# Reading a nanobody's interface with Vng6269c

The surface this nanobody covers on Vng6269c, a protein from Halobacterium, is a stretch of strand lying beside helices, with hydrophobic side chains set among polar and charged ones. Every structure and every effect on binding here is a computational call, not a measurement.

Target sequence: MTTHAPTAIPERTTEEWTVTQTDDVVQVTITRTVAPRNRVDGFLFDLFDADRDRKLVLDAVGATVWRACDGTNTVADIASRVADEHDAERVAPVEETLGHFLMQLGEKDLLRFEE

Starting nanobody: QVQLVESGGGLVQAGGSLRLSCAASGLISSLGRMAWFRRAPGKEREFVAAISLSGGSTYYADSVKGRFTISRDHAKNTVSLQMNSLRPEDTAVYYCAALSKNYLPFTNGPEGFAYWGQGTRVTVSA

Here is the predicted structure of the unmutated complex.
Amino acid sequence: MTTHAPTAIPERTTEEWTVTQTDDVVQVTITRTVAPRNRVDGFLFDLFDADRDRKLVLDAVGATVWRACDGTNTVADIASRVADEHDAERVAPVEETLGHFLMQLGEKDLLRFEE
Amino acid sequence: QVQLVESGGGLVQAGGSLRLSCAASGLISSLGRMAWFRRAPGKEREFVAAISLSGGSTYYADSVKGRFTISRDHAKNTVSLQMNSLRPEDTAVYYCAALSKNYLPFTNGPEGFAYWGQGTRVTVSA
Repeated sequence: MTTHAPTAIPERTTEEWTVTQTDDVVQVTITRTVAPRNRVDGFLFDLFDADRDRKLVLDAVGATVWRACDGTNTVADIASRVADEHDAERVAPVEETLGHFLMQLGEKDLLRFEE
Repeated sequence: QVQLVESGGGLVQAGGSLRLSCAASGLISSLGRMAWFRRAPGKEREFVAAISLSGGSTYYADSVKGRFTISRDHAKNTVSLQMNSLRPEDTAVYYCAALSKNYLPFTNGPEGFAYWGQGTRVTVSA
């Protein structure tokens, strides 16, 4: 798997997300609806997995990234924002970690990337 | 509800090896990542290694890279930590932890992990 180039521009694919702030802790919760499966496999999976509306919670740094993925910022721009808004020691190495984080969101179809 | 049980700790001489195991039970389909943390006497918990349960990607703290290997056995729902070239500085209680697939932290800090084992003690003698 290869991370996206620093010049790539990620954009959220959904508007179904909320920001929660408790004291100084910011989180994002993304709601996505799992597409229906075929009747047989879906029946077996549903018996063992009750969560049909999957929520994904992002921590404070992930929330910064997600909110910046509005189709106007490059990966490099987002890395700078993360470094500016968060303790560098807690987020380093920013570029590598951000690349993996964006790839995980892309694999969940939560981001699209424009080159 | 997920339960994690560690095993494999013990006493070993410097330069030696140990293999830790973490057995997961309960609602294990809800897990997205498993990890090892450790706490040395008088110190805070620190990240050691993690493995993604969806893609199999592995992550290591700089202090253990090249010496420790995290792996999983899909059939037994276990995650192992192979620890080679052990040093006295590796002496700690080692904890298995698990992250829900509903949570995606930016880094591998301990505050994001919902489930924790009770720990297994590793002592490395000089």

Residues are numbered sequentially along each chain, without an antibody numbering scheme. All edits are in the binder, and each mutant is made from, and compared with, the incumbent, the best design so far.

## CDR3 against the strand and helices

Q: How does isoleucine in place of Leu104 alter the way the binder recognises the target?

A: Predicted recognition worsens. Leucine rests against the target's Leu56, Leu58, Phe101, Gln104 and Leu105, while its backbone hydrogen-bonds to that of target Val57. Isoleucine keeps that bond but trades Gln104 and Leu105 for target Lys108, and binder Arg33 loses its hydrogen bond to Gln104. The two side chains are isomers, so shape probably matters here.

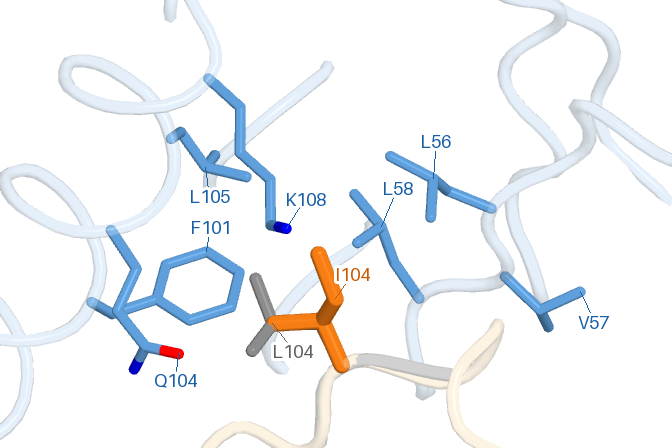
Isoleucine (orange) in place of Leu104 (gray), with target residues in blue, including Leu58, Phe101 and Lys108. Each close-up shows one of several predicted models, with close polar atoms joined by dashes; some don't hold up in repeat predictions, and the text doesn't count them.

Q: What is your verdict on tyrosine in place of Leu104: a help, a hindrance or neither?

A: A predicted hindrance. Tyrosine keeps all of leucine's partners, although binder Arg33 again lets go of target Gln104. The larger, hydroxyl-bearing ring may fit the same neighbours less comfortably.

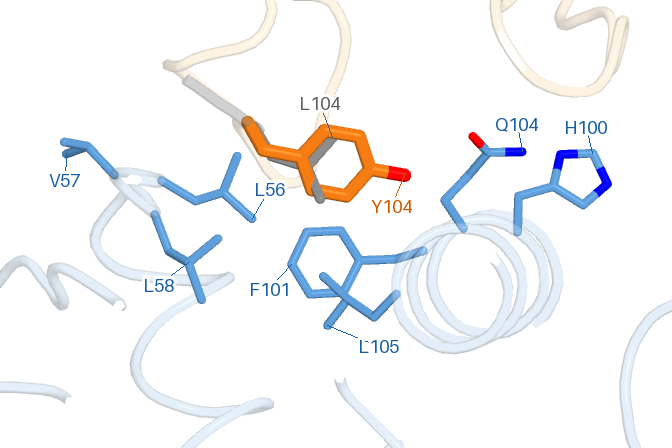
Tyrosine in place of Leu104, with target Leu56, Leu58, Phe101 and Gln104.

Q: With glycine in place of Pro105, does binding go down?

A: Yes, it is predicted to fall. Either residue only brushes target Asp59 and Phe101, so the contacts offer no explanation. Proline restricts the backbone and may steady the loop.

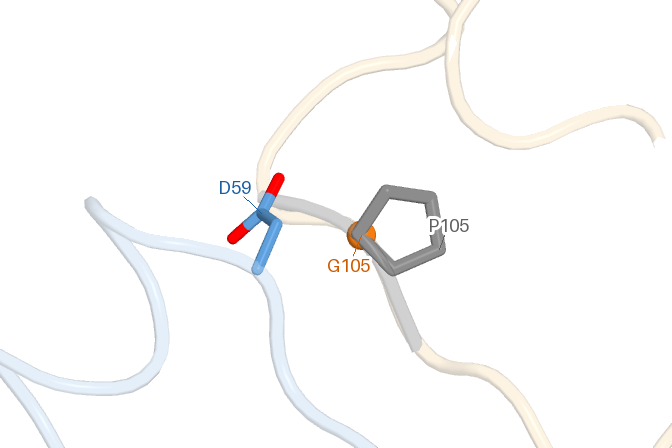
Glycine in place of Pro105, near target Asp59.

Q: Would swapping the incumbent for the mutant with asparagine in place of Phe106 improve our binder?

A: No, a large predicted setback. Phenylalanine nestles among the target's Val61, Val65, Val82, Val91, Thr97, Leu98 and Phe101, with a backbone hydrogen bond to target Asp59. The mutant cannot be placed reliably on the target, probably because a small polar amide is a poor filling for this largely hydrophobic pocket.

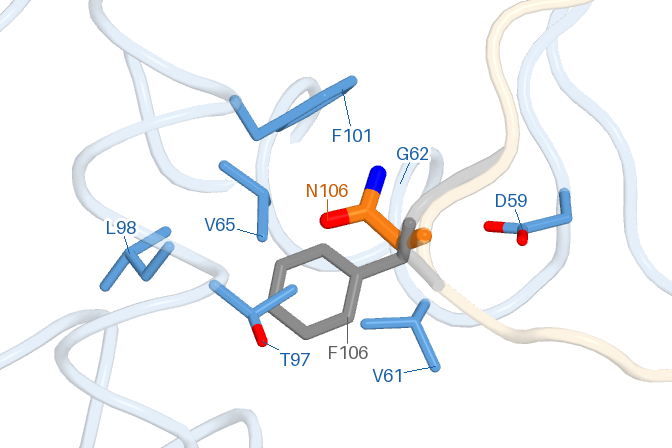
Asparagine in place of Phe106, with target Val61, Val65, Leu98 and Phe101.

Q: How does valine in place of Leu104 affect recognition?

A: Modelled recognition worsens. The backbone bond survives, as do the contacts with target Leu58 and Phe101, but those with target Leu56, Gln104 and Leu105 disappear. Valine seems too short to span the patch.

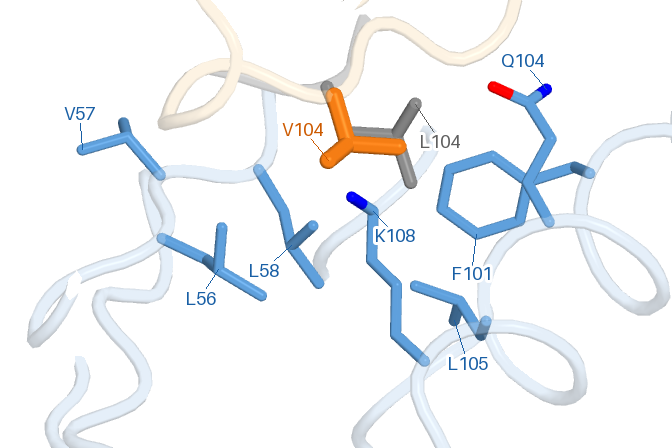
Valine in place of Leu104, with target Leu56, Leu58, Phe101 and Leu105.

Q: Is glycine in place of Leu104 a help, a hindrance or neither?

A: A severe hindrance to predicted binding. No dependable bound arrangement emerges. Glycine could in principle still bond to target Val57, which suggests that backbone pairing needs support from a side chain covering the hydrophobic patch.

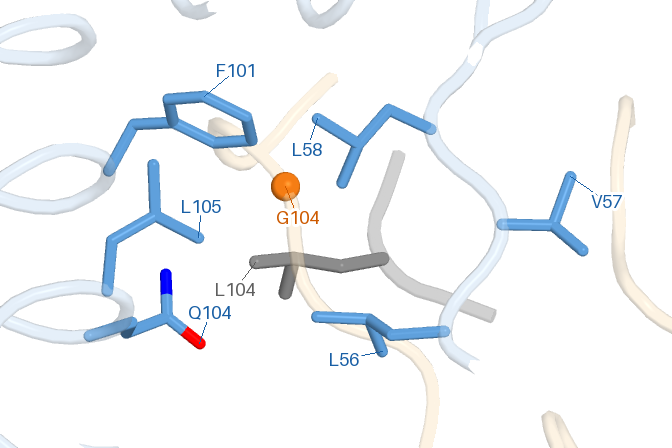
Glycine in place of Leu104, laid onto the incumbent's pose beside target Val57, Leu58 and Phe101.

Q: Does binding drop with isoleucine in place of Thr107?

A: Yes, predicted binding drops sharply. Threonine only grazes target Arg90 and Thr97, yet the mutant has no convincing placement. Such light contacts do not account for the loss; perhaps the hydroxyl helps shape the loop.

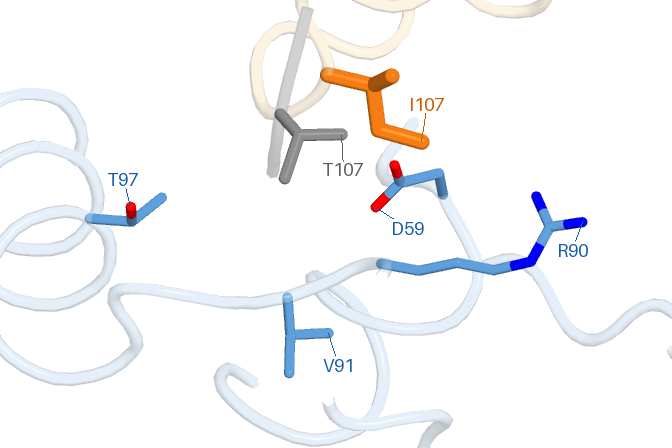
Isoleucine in place of Thr107, overlaid on the incumbent's pose near target Arg90 and Thr97.

## CDR1 and the middle of CDR3

Q: Would histidine in place of Arg33 improve on the incumbent?

A: No, it is a computed setback. Arginine reaches from CDR1 to hydrogen-bond with target Gln104, whereas histidine makes no lasting contact with the target. Its ring may hold its nitrogens in an unsuitable position for that bond.

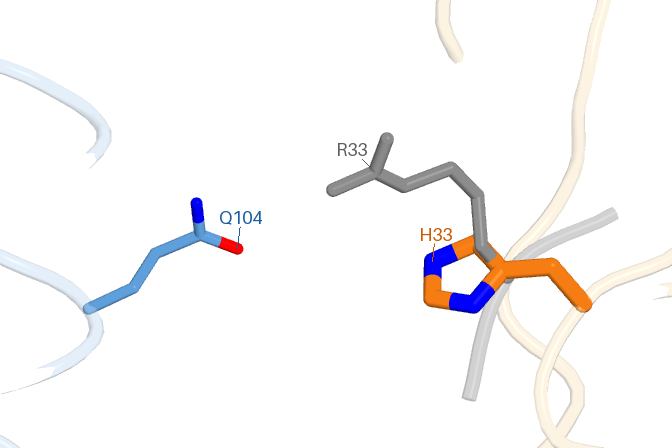
Histidine in place of Arg33, with target Gln104.

Q: What does aspartate in place of Leu104 do to recognition?

A: Predicted recognition worsens greatly. The binder's position on the target becomes uncertain. Aspartate branches much as leucine does, but burying its charge against target Leu58 and Phe101 would probably mean shedding water with little in return.

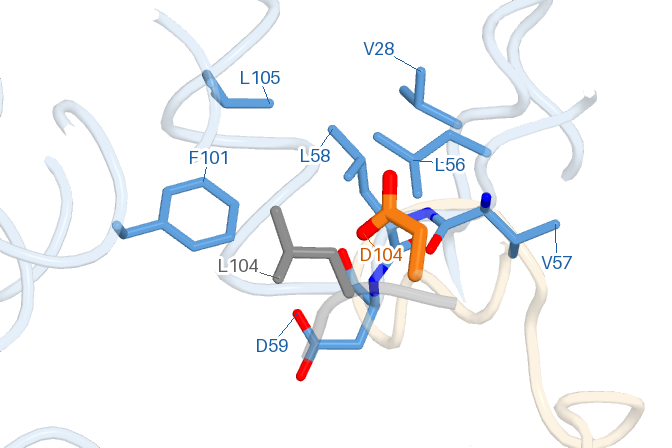
Aspartate in place of Leu104, laid onto the incumbent's pose among target Leu56, Leu58 and Phe101.

Q: How would you judge serine in place of Pro105: help, hindrance or neither?

A: A hindrance, by prediction. Serine skims target Asp59 and Phe101 just as proline does. Binder Leu104 and Thr107 gain backbone hydrogen bonds to Asp59, while binder Arg33 loses its bond to target Gln104. New bonds need not make a better design, and as with glycine, the cost may lie in giving up proline's rigidity.

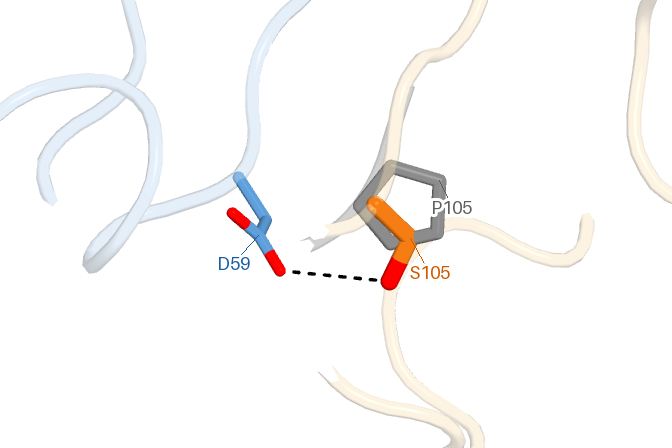
Serine in place of Pro105, near target Asp59.

Q: With serine in place of Leu104, does binding decline?

A: Yes, it is expected to decline steeply. Leucine's seat against target Leu58 and Phe101 gives way to a complex too uncertain to interpret. Serine is neutral, so a side chain apparently needs no charge to fail here; being small and polar seems enough.

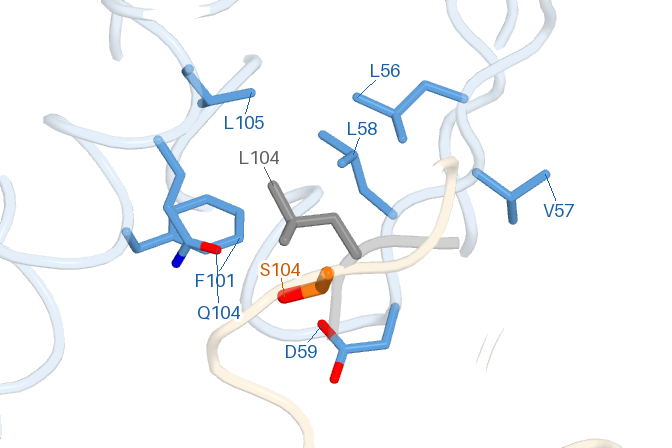
Serine in place of Leu104, overlaid on the incumbent's pose beside target Leu58, Phe101 and Leu105.

## The strand edge and the helical pocket

Q: Would we gain by exchanging the incumbent for the mutant with serine in place of Asn102?

A: No, the prediction is a lateral change. Both residues hydrogen-bond to target Val57 backbone to backbone, an interaction that does not use asparagine's side chain. The incumbent stays.

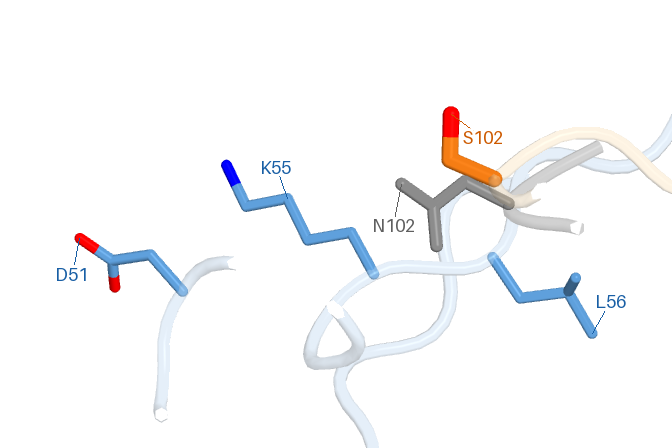
Serine in place of Asn102, with target Asp51, Lys55 and Leu56.

Q: How does glutamate in place of Asn102 change recognition?

A: Predicted recognition is essentially unchanged. The backbone bond to target Val57 persists despite the added length and negative charge, and no new contact appears. This edit is not kept either.

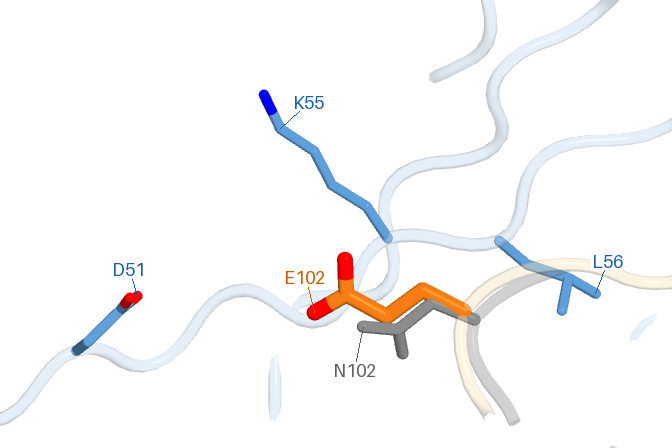
Glutamate in place of Asn102, with target Asp51, Lys55 and Leu56.

Q: And your verdict on glycine in place of Asn102?

A: A major predicted hindrance. The mutant finds no trustworthy fit, although glycine has the atoms needed to bond with target Val57. Since asparagine, serine and glutamate all serve, the likely trouble is glycine's flexibility, which could make the paired conformation harder to hold.

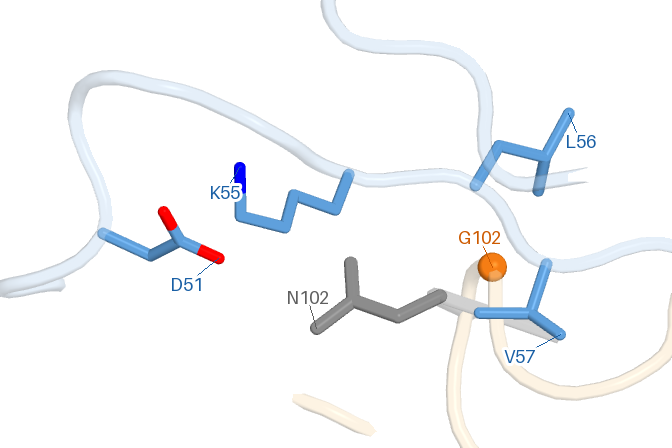
Glycine in place of Asn102, laid onto the incumbent's pose beside target Lys55 and Val57.

Q: Does binding fall with arginine in place of Phe106?

A: Yes, computed binding falls a long way. As with asparagine, no credible bound structure results. Arginine has bulk, but its charge presumably suits the pocket's valines and leucine far less than an aromatic ring does.

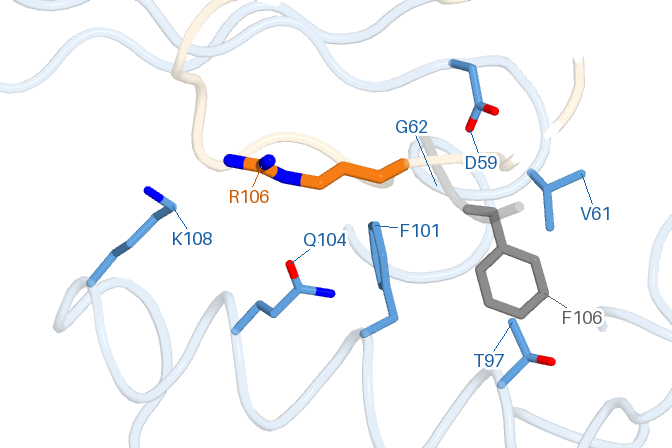
Arginine in place of Phe106, overlaid on the incumbent's pose with target Asp59, Val61 and Phe101.

## The loops around target Gln104

Q: Would trading the incumbent for the mutant with asparagine in place of Arg33 improve our binder?

A: Yes, a predicted improvement. Asparagine preserves the hydrogen bond to target Gln104 that histidine loses. In CDR3, binder Asn102 now leans on target Lys55, and binder Tyr103 on target Asp59. A compact amide may supply the bond while letting that loop settle closer. This mutant becomes the incumbent.

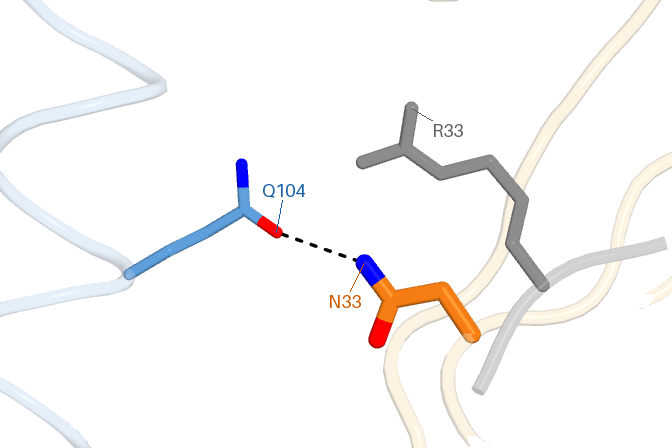
Asparagine in place of Arg33, with target Gln104.

Q: With Asn33 carried forward, how does isoleucine in place of Ser57 alter recognition?

A: Predicted recognition improves. Serine, in CDR2, hydrogen-bonds to target Glu107; isoleucine instead lies against the target's Met1, Met103, Gln104 and Glu107. Binder Ser54 takes up a bond to Glu107, while binder Asp62 comes near the similarly charged target Glu96. Covering the methionines and the carbon stems of their polar neighbours plausibly outweighs that repulsion. The edit is kept.

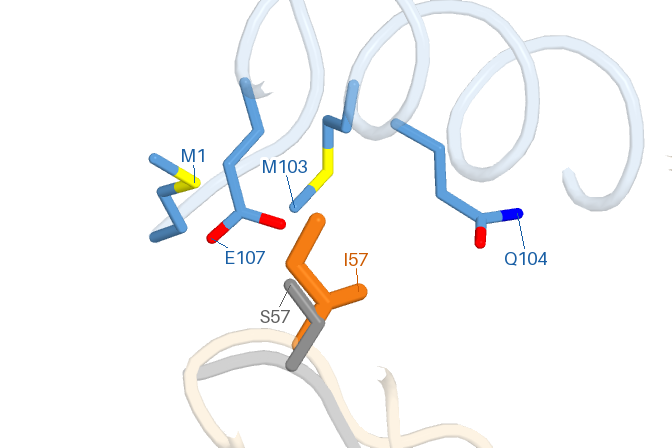
Isoleucine in place of Ser57, with target Met1, Met103, Gln104 and Glu107.

Q: Alongside Asn33 and Ile57, is glycine in place of Leu104 a help, a hindrance or neither?

A: A large predicted hindrance. In this incumbent, leucine meets target Leu58, Phe101, Gln104 and Leu105 and retains its backbone bond to target Val57. Without its side chain, the binder again has no reliable placement. The gains elsewhere apparently cannot compensate, and leucine stays.

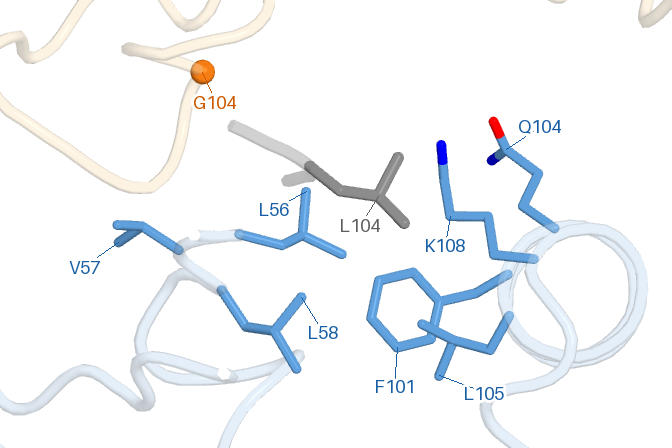
Glycine in place of Leu104, laid onto the incumbent's pose with target Leu58, Phe101, Gln104 and Leu105.

## The whole interface

The best design carries asparagine in place of Arg33 and isoleucine in place of Ser57. It is predicted to bind far better than the starting nanobody, and its interface is modelled with confidence.

Final nanobody: QVQLVESGGGLVQAGGSLRLSCAASGLISSLGNMAWFRRAPGKEREFVAAISLSGGITYYADSVKGRFTISRDHAKNTVSLQMNSLRPEDTAVYYCAALSKNYLPFTNGPEGFAYWGQGTRVTVSA

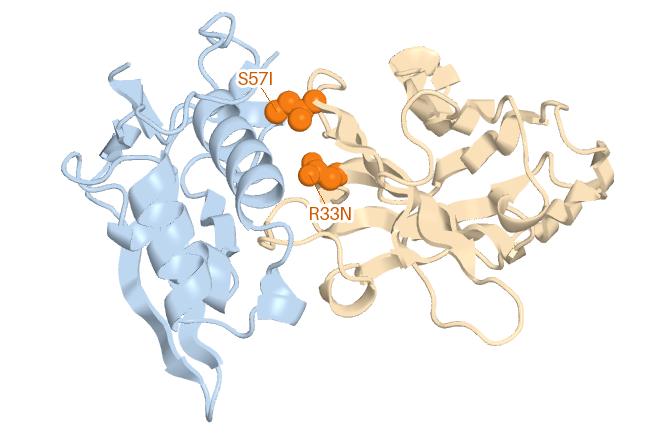
The final complex, with the target pale blue, the binder pale orange and the changed side chains, Asn33 and Ile57, as orange spheres.

The predictions favor a binder anchored by CDR3, with Phe106 filling the pocket among the helices and Leu104 spanning the patch between strand and helix. Polar or charged replacements at either position fare very badly, as does glycine at 104. Isoleucine, valine and tyrosine there cost less, but none matches leucine. Around these anchors, the predictions favor keeping Pro105 and Thr107 despite their faint contacts. Binder position 102 pairs with the target's strand through its backbone and accepts asparagine, serine or glutamate, but not glycine.

Beyond CDR3, they favor a compact hydrogen-bonding amide at binder position 33, where histidine is best avoided, and hydrophobic isoleucine at binder position 57, facing the target's methionines. Binder Tyr59 against target His100 and a salt bridge from binder Lys65 to target Glu96 extend the final interface, though no mutant tests their worth. For this target, the predictions favor preserving the hydrophobic anchors and the loop that presents them, while refining the fit from CDR1 and CDR2.